Editing a minibinder against a PPE repeat-containing protein

The target was a PPE repeat-containing protein from Pseudomonadota.

Target sequence: MAFHLNLRGYLAAVLLISSGLCQAADLQAEARYAGIVNGKVANIEQIGSWNQTRVEQSGASQQLTQRQDGNRNQAQISQSGANNQAYLQQTGNANDIVLSQAGSYNQASLQQNGLNNSANVQQSGAYNQAQVSQYGNGNQASVQQSGFGGTASVTQYGNNSTASIKQW

Starting binder sequence: SRLAATVEVESVEDDPDGRILVRLRLRIEEAQPKGVPFRFRFPDGQEVTITIPPNERSQDVELRLNADNREIIVNVN

Computed backbone of the complex, before any changes:
């Protein structure tokens, strides 16, 4: 059962529902740009032209898996602290990711499929989970988490949509 | 598998760039051992999910959205 939340009138809703969850297919890829530095793992695959990834990993047991498939996709990833995990996939052209994980046991999964999509994820604290999925063109998403055990997700379809979440 | 939940709208403010800033408090009547997802569907077709953490009864959230997203469908787990 779903309720309408009308922000013009400030309505509170009581909602009862059951839900299901689908998992996206994972690509089996051989890392061409793989770097293993003292217990930190970065598996990066680039297919196509002019794709760019910049990675900084510090601290302990950081994990990154990334695939860029297309042209002129950009990613900048910073992981510090311990046991942060990131999965990034960019398909298409000129998509941009900025990911910062600071703290412990933070998880991020970002998927972009299209043209000129931009995602910015910042996680600090511990056990935070973020998911961003962008399908279409010119979509902008931002997720900022700073608490303990938070989960936030953005899914965008269409074009030129903006969603920014701050969860603390 | 039913859960009493509310979404409290604390404020809605227009931004100069044509967006809205929405502050919400998510609540459940009884704390759960697993996170409780609140799924928001907006008129522009995007979807946001925010979870009340395990063993918590509330979660504060700030959203910034395109200004036409003033009627929202909310589904709770």
């Amino acid at each position: 059962m779903a309720f309408h939340l009308n922000l013009r009138g400030y309505l509170a809703a009581v909602l009862l529902i059951s839900s299901g969850l689908c998992q996206a297919a994972d690509l089996q890829a051989e890392a061409r740009y793989a770097g293993i530095v003292n217990g930190k793992v970065a598996n990066i695959e680039q297919i196509g032209s002019w794709n760019q990834t910049r990675v900084e990993q510090s601290g302990a047991s950081q994990q990154l898996t990334q695939r860029q498939d297309g042209n002129r996709n950009q990613a900048q990833i910073s992981q510090s602290g311990a046991n942060n995990q990131a999965y990034l996939q960019q398909t298409g052209n000129a998509n941009d990711i900025v990911l910062s994980q600071a703290g412990s046991y933070n998880q991020a999964s970002l998927q972009q499929n299209g043209l000129n999509n931009s995602a910015n994820v910042q996680q600090s604290g511990a056990y935070n989970q973020a998911q961003v999925s962008q399908y279409g063109n010119g979509n902008q998403a931002s997720v900022q988490q700073s608490g303990f055990g938070g989960t936030a997700s953005v899914t965008q379809y269409g074009n030129n949509s903006t969603a920014s979440i701050k969860q603390w | 598998s039913r859960l009493a939940a509310t979404v409290e709208v604390e404020s809605v403010e227009d931004d100069p760039d044509g967006r809205i800033l929405v502050r919400l408090r998510l609540r459940i009547e009884e704390a759960q051992p697993k996170g409780v997802p609140f799924r928001f569907r907006f008129p522009d077709g995007q979807e946001v999910t925010i979870t009340i953490p395990p063993n918590e009864r509330s979660q504060d959230v700030e959203l910034r959205l395109n200004a036409d997203n003033r009627e929202i469908i909310v589904n709770v787990n």

Every structure and outcome here was predicted by computer, and none was checked in the laboratory.

Round 1. The binder received glutamine in place of Arg39, lysine in place of Gln59 and serine in place of Asp60. Arg39 had no lasting contact, Gln59 hydrogen-bonded to target Gln167 and Trp168, and Asp60 rested against that tryptophan. Predicted binding was reduced, so the starting design remained the baseline. No reliable complex emerged to show which edit was responsible.

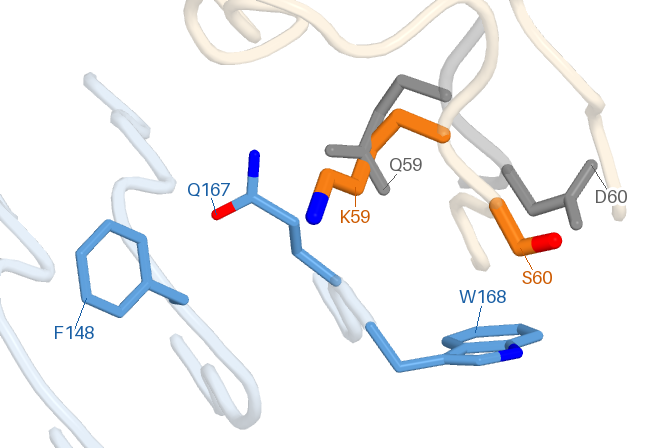
Lysine in place of Gln59 and serine in place of Asp60, near target Gln167 and Trp168, with old side chains gray, new ones orange and target residues blue. The close-ups each come from a single predicted structure, whose polar contacts are dashed; the text follows the consensus of the predictions, so the two can differ.

Round 2. Next came methionine in place of Arg41, leucine in place of Gly45 and alanine in place of Val76. Arg41 lacked a regular partner, Gly45 grazed target Tyr157, and Val76 grazed target Leu15 and Ile17. The variant ranked lower. Leu45 lay against target Tyr157 and formed a backbone hydrogen bond with it, while Ala76 lost contact. The contacts, mostly gains, did not explain the decline.

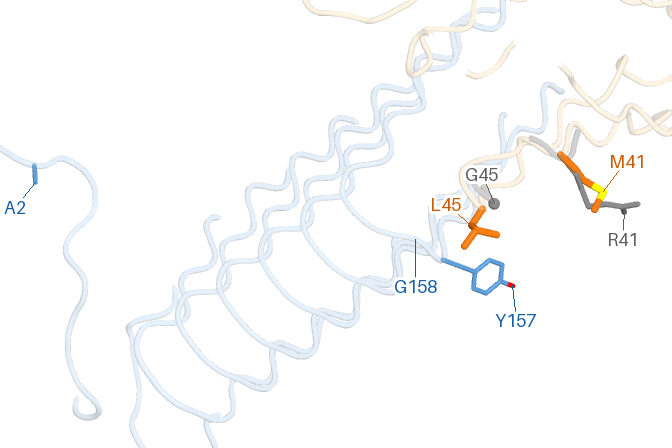
Leucine in place of Gly45 and methionine in place of Arg41, with target Ala2, Tyr157 and Gly158.

Round 3. The edits were glutamine in place of Leu3, alanine in place of Gln46 and glutamine in place of Asn66. Leu3 brushed target Leu15 and Leu16. Gln46 and Asn66 hydrogen-bonded to target Thr162's backbone, and Gln46 also to target Gln156. Computed binding went down sharply, with no dependable placement. Alanine cannot make side-chain hydrogen bonds, which may have contributed.

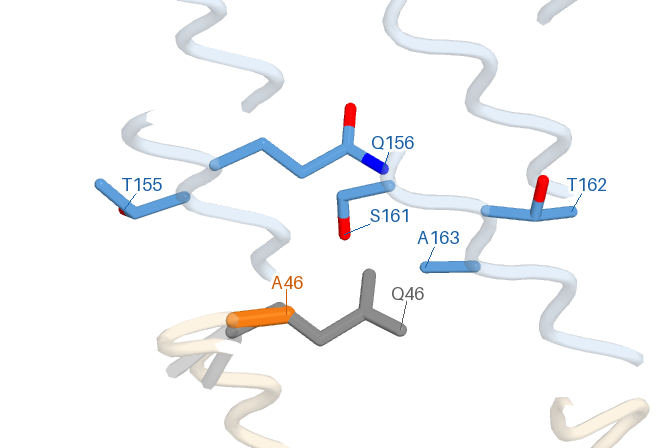
Alanine in place of Gln46, near target Gln156 and Thr162.

Round 4. This round put serine in place of Thr6, arginine in place of Glu47, valine in place of Ile50 and serine in place of Thr51. Thr6 skimmed target Ala13 and Val14, Glu47 and Thr51 paired backbones with target Thr155 and Thr151, and Ile50 contacted target Ile165 and Gln167. Predicted binding was improved, and all four edits entered the baseline. Arg47, Val50 and Ser51 kept their predecessors' contacts, and Ser51 added a side-chain hydrogen bond to target Thr151's backbone, a possible source of the gain.

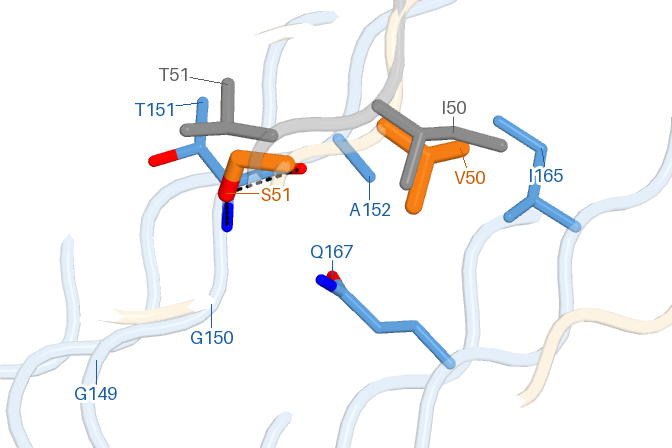
Serine in place of Thr51 and valine in place of Ile50, near target Thr151, Ile165 and Gln167.

Round 5. The binder took isoleucine in place of Arg47, tyrosine in place of Leu63 and isoleucine in place of Leu65. The old residues met target Thr155, Ile165 and Ala163, respectively. The predicted effect was negative. Both isoleucines preserved those contacts, but Tyr63 scarcely reached Ile165, and binder Glu62 lost its salt bridge to target Lys166. Tyrosine perhaps fitted this hydrophobic spot poorly.

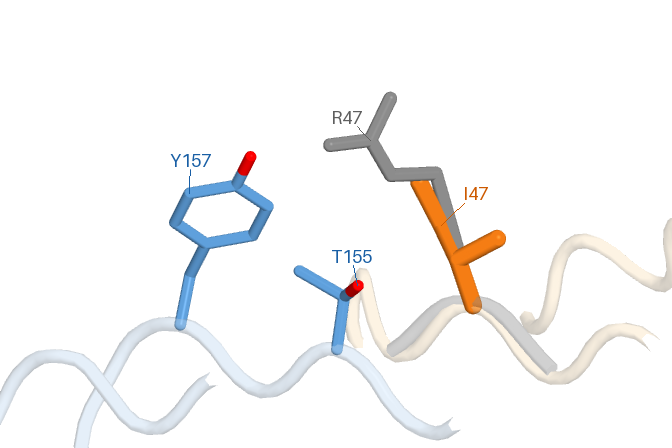
Isoleucine in place of Arg47, near target Thr155 and Tyr157.

Round 6. Asparagine went in place of Asp44, isoleucine in place of Val61 and glutamine in place of Leu63. Asp44 and Val61 had only glancing contacts, whereas Leu63 sat against target Ile165. This was a much poorer predicted binder, without a convincing bound arrangement. Putting a polar amide against Ile165 was one plausible cost.

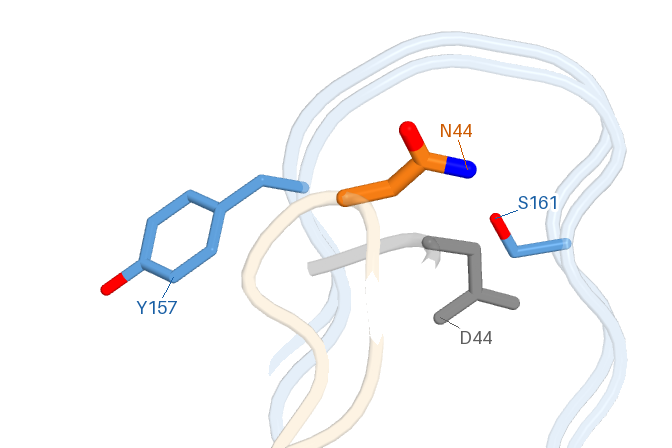
Asparagine in place of Asp44, overlaid on the baseline complex near target Tyr157 and Ser161.

Round 7. The variant carried leucine in place of Val50, aspartate in place of Gln59 and asparagine in place of Leu63. Between them, the old residues covered target Ile165 and Gln167. It ranked far lower and could not be placed reliably. A polar residue at binder position 63 was again suspect, although all three edits affected the same patch.

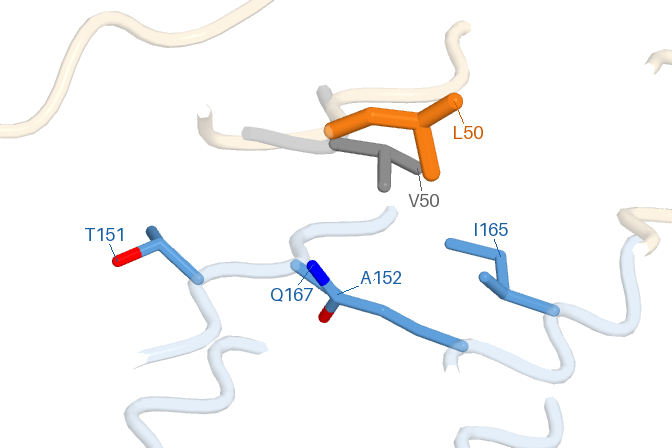
Leucine in place of Val50, overlaid on the baseline complex near target Ile165 and Gln167.

Round 8. Here the edits were alanine in place of Ser51, arginine in place of Val61 and histidine in place of Arg64. Ser51 hydrogen-bonded to target Thr151 and Gln167, Val61 brushed target Ile165, Lys166 and Trp168, and Arg64 paired backbones with target Ser164. Predicted binding was greatly reduced, and the complex was uncertain. Losing the serine hydroxyl or adding positive charge near Lys166 might have hurt.

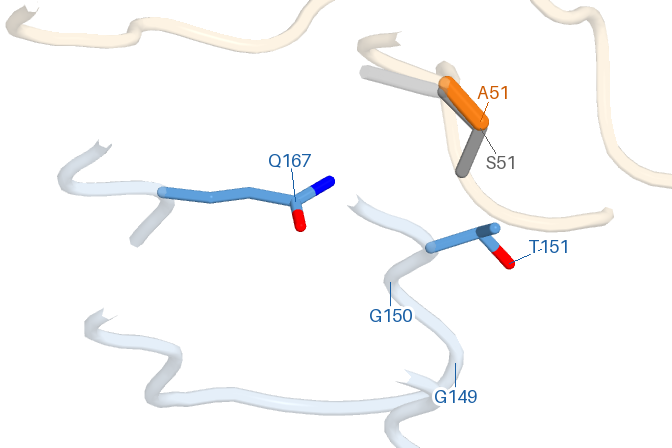
Alanine in place of Ser51, overlaid on the baseline complex near target Thr151 and Gln167.

Round 9. The binder received histidine in place of Arg19, isoleucine in place of Val22 and alanine in place of Val48. Arg19 hydrogen-bonded to target Thr162, Val22 had no persistent contact in this baseline, and Val48 leaned on target Ile165. Computed binding went up, making this the baseline. His19 kept the hydrogen bond, and the longer Ile22 reached target Leu7, possibly outweighing Ala48's fainter contact with Ile165.

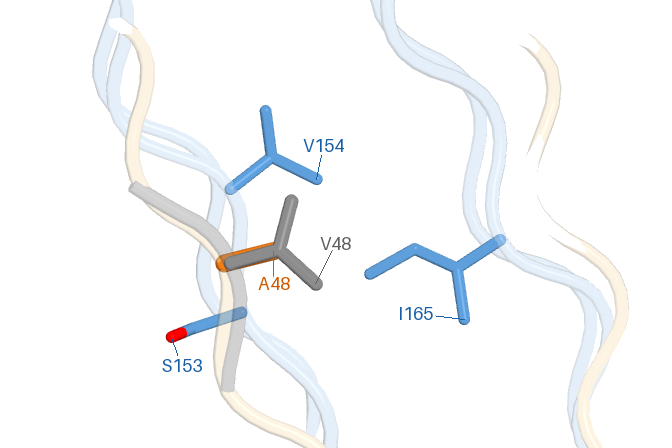
Alanine in place of Val48, near target Ser153, Val154 and Ile165, with the old binder overlaid on the new complex.

Round 10. Alanine went in place of Val12, proline in place of Asp60 and aspartate in place of Asn75. Val12 grazed target Leu7, Asp60 met target Trp168, and Asn75 met target Ala2. Predicted binding was essentially unchanged, and the baseline stayed. Pro60 still met Trp168, but the binder shifted, and Ala12 and Asp75 lost contact. Binder Gln59's hydrogen bond to target Gln167 also disappeared, suggesting it was dispensable.

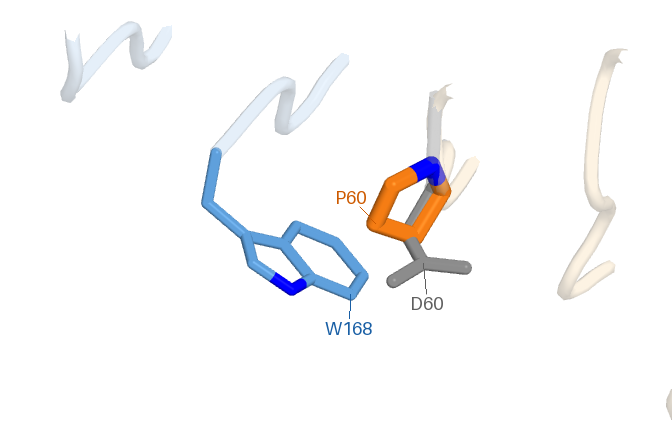
Proline in place of Asp60, beside target Trp168.

Round 11. This round put leucine in place of Ala48, leucine in place of Pro54 and tyrosine in place of Arg64. Ala48 skimmed target Ser153, Val154 and Ile165, Pro54 rested on target Gly149, and Arg64 paired with target Ser164. The predicted effect was strongly negative, leaving no trustworthy complex. Removing proline may have loosened its loop, though no edit was isolated.

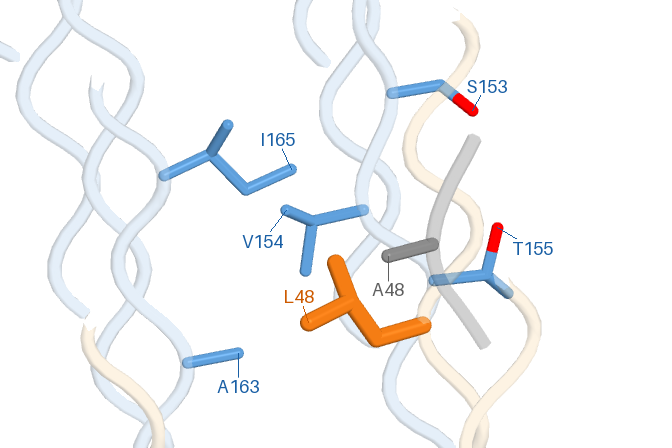
Leucine in place of Ala48, overlaid on the baseline complex near target Val154 and Ile165.

Round 12. The edits were phenylalanine in place of Gly45, tryptophan in place of Arg70, asparagine in place of Glu71 and phenylalanine in place of Ile72. Gly45 and Glu71 made light contacts, while Arg70 and Ile72 paired backbones with target Leu7 and Leu5. The variant ranked far lower, with no clear placement. Bulky rings could have disrupted that pairing.

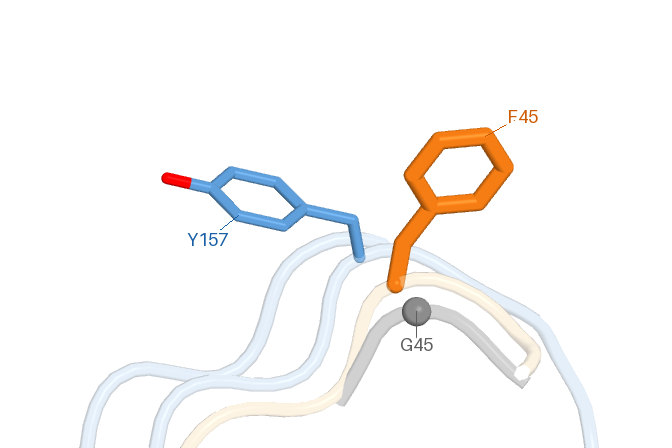
Phenylalanine in place of Gly45, beside target Tyr157.

Round 13. Next came arginine in place of Val9, valine in place of Ala48 and leucine in place of Gln59. Val9 contacted target Leu5 and Leu7, Ala48 brushed target Ile165, and Gln59 hydrogen-bonded to target Gln167 and Trp168. Computed binding went down steeply. Val48 met Ile165 more fully, but the binder shifted, Arg9 lost contact, and Leu59 and binder Ser51 lacked earlier hydrogen bonds. A charged side chain probably suited the target's leucines poorly.

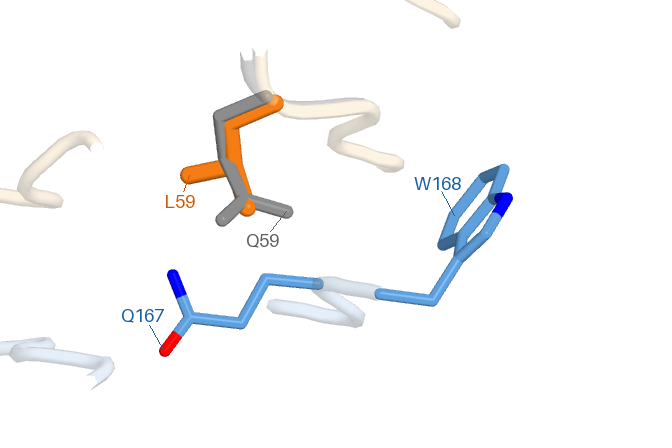
Leucine in place of Gln59, near target Gln167 and Trp168.

Round 14. The binder took isoleucine in place of Val50, asparagine in place of Arg70 and glutamate in place of Ile73. Val50 touched target Ile165 and Gln167, Arg70 engaged target Leu7 and Arg8, and Ile73 grazed target Phe3. A far poorer predicted binder resulted. Ile50 kept both partners, so likelier causes were the loss of contact at Asn70 and Glu73 and of binder Ser51's side-chain bond to target Thr151.

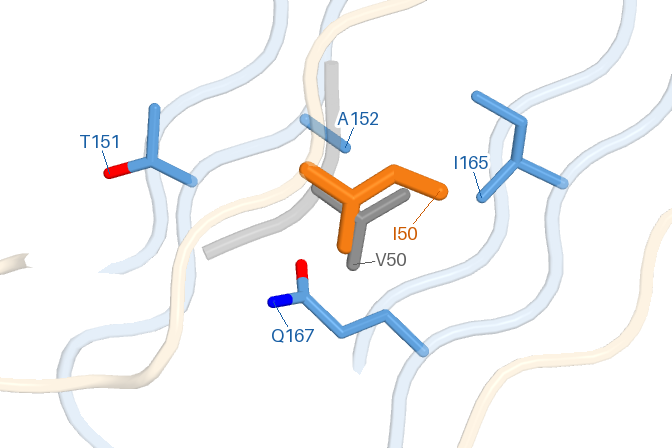
Isoleucine in place of Val50, near target Ile165 and Gln167.

Round 15. Isoleucine went in place of Ala48, leucine in place of Ile72 and serine in place of Asn75. Ala48 skimmed target Ile165, Ile72 paired with target Leu5, and Asn75 touched target Ala2. The variant ranked about level and was not kept. Ile48 settled against Ile165, while Leu72 and Ser75 lost contact, so gains and losses may have cancelled.

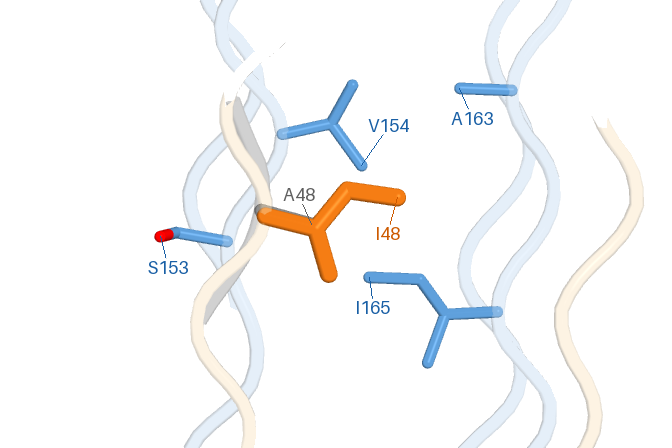
Isoleucine in place of Ala48, near target Val154 and Ile165.

Round 16. The variant carried leucine in place of Asp14, phenylalanine in place of Val50 and isoleucine in place of Val74. Asp14 had no regular partner, Val50 met target Ile165 and Gln167, and Val74 met target Phe3 and Leu5. Predicted binding was severely reduced, without a credible complex. Phenylalanine may have been too large for valine's space.

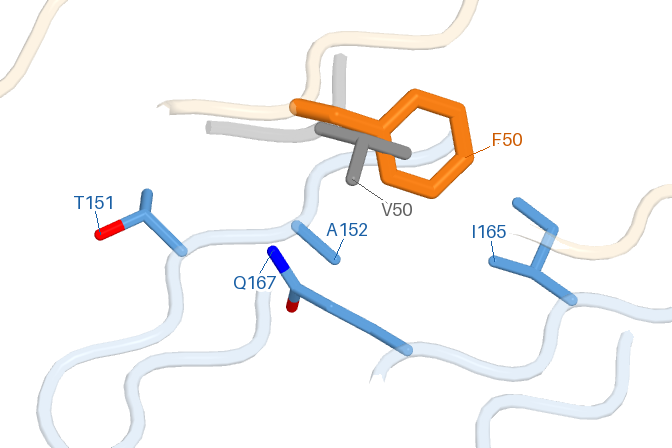
Phenylalanine in place of Val50, near target Ile165 and Gln167.

Round 17. The edits were glutamate in place of Ala4, arginine in place of Glu56 and proline in place of Asp60. Only Asp60 had a lasting contact, with target Trp168. The predicted effect was positive, and all three joined the baseline. Glu4 grazed target Met1, Arg56 found no steady partner, Pro60 lay against Trp168, and binder Gln59 lost its hydrogen bond to target Gln167. These contacts left the gain unexplained, and the same proline had accompanied no change in round 10.

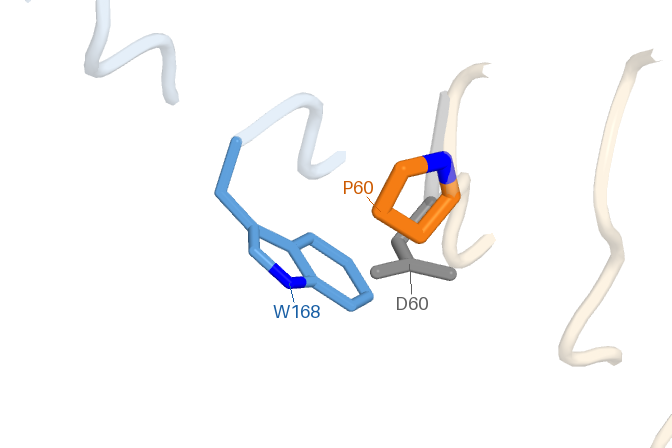
Proline in place of Asp60, beside target Trp168.

Round 18. The binder received valine in place of Glu13, tyrosine in place of His19, histidine in place of Gln59 and valine in place of Ile73. Glu13 brushed target Leu11, His19 hydrogen-bonded to target Thr162, and Gln59 and Ile73 touched target Gln167 and His4. Computed binding went far down. His59 kept its contact, but Tyr19 lost the hydrogen bond and Val73 disengaged. The binder shifted, and its Val9 and Ile22 left the target's leucines, probably a costly loss.

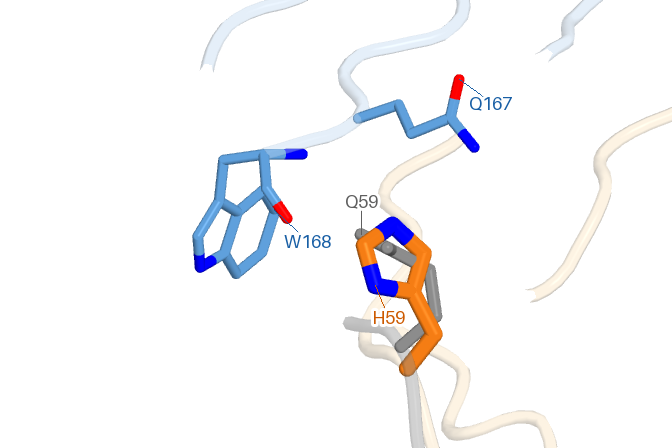
Histidine in place of Gln59, near target Gln167 and Trp168.

The best design combined the edits of rounds 4, 9 and 17. It ranked far higher than the start, with a confidently predicted interface.

Final binder sequence: SRLEASVEVESVEDDPDGHILIRLRLRIEEAQPKGVPFRFRFPDGQRATVSIPPNRRSQPVELRLNADNREIIVNVN

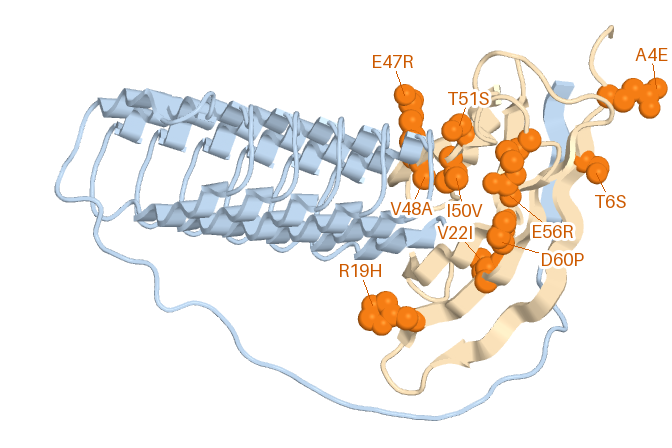
The whole final complex, with the target pale blue, the binder pale orange and side chains that differ from the start as orange spheres.

The predictions favored backbone pairing with strands at both ends of the target's sequence, supported by moderately sized hydrophobic side chains. Toward the target's C-terminus, binder positions 47, 49, 51, 62 and 64 supplied the pairing, while binder Val50, Leu63 and Leu65 covered target Ile165 and Ala163. Around them, the favored binder residues were polar: His19, Gln46, Ser51 and Asn66 for hydrogen bonds, and Glu62 opposite target Lys166. Toward the N-terminus, binder positions 70, 72, 74 and 76 paired with the target, aliphatic residues at 9, 22, 72 and 74 covered target Leu5 and Leu7, and binder Glu71 formed a salt bridge with target Arg8.

Because edits always came in groups, individual preferences remained inferences. The predictions argued against polar or aromatic residues at binder position 63, anything larger than valine at 50, a charge at 9, and replacing Gln59, Arg64 or Arg70. Above all, they favored keeping both target regions engaged together.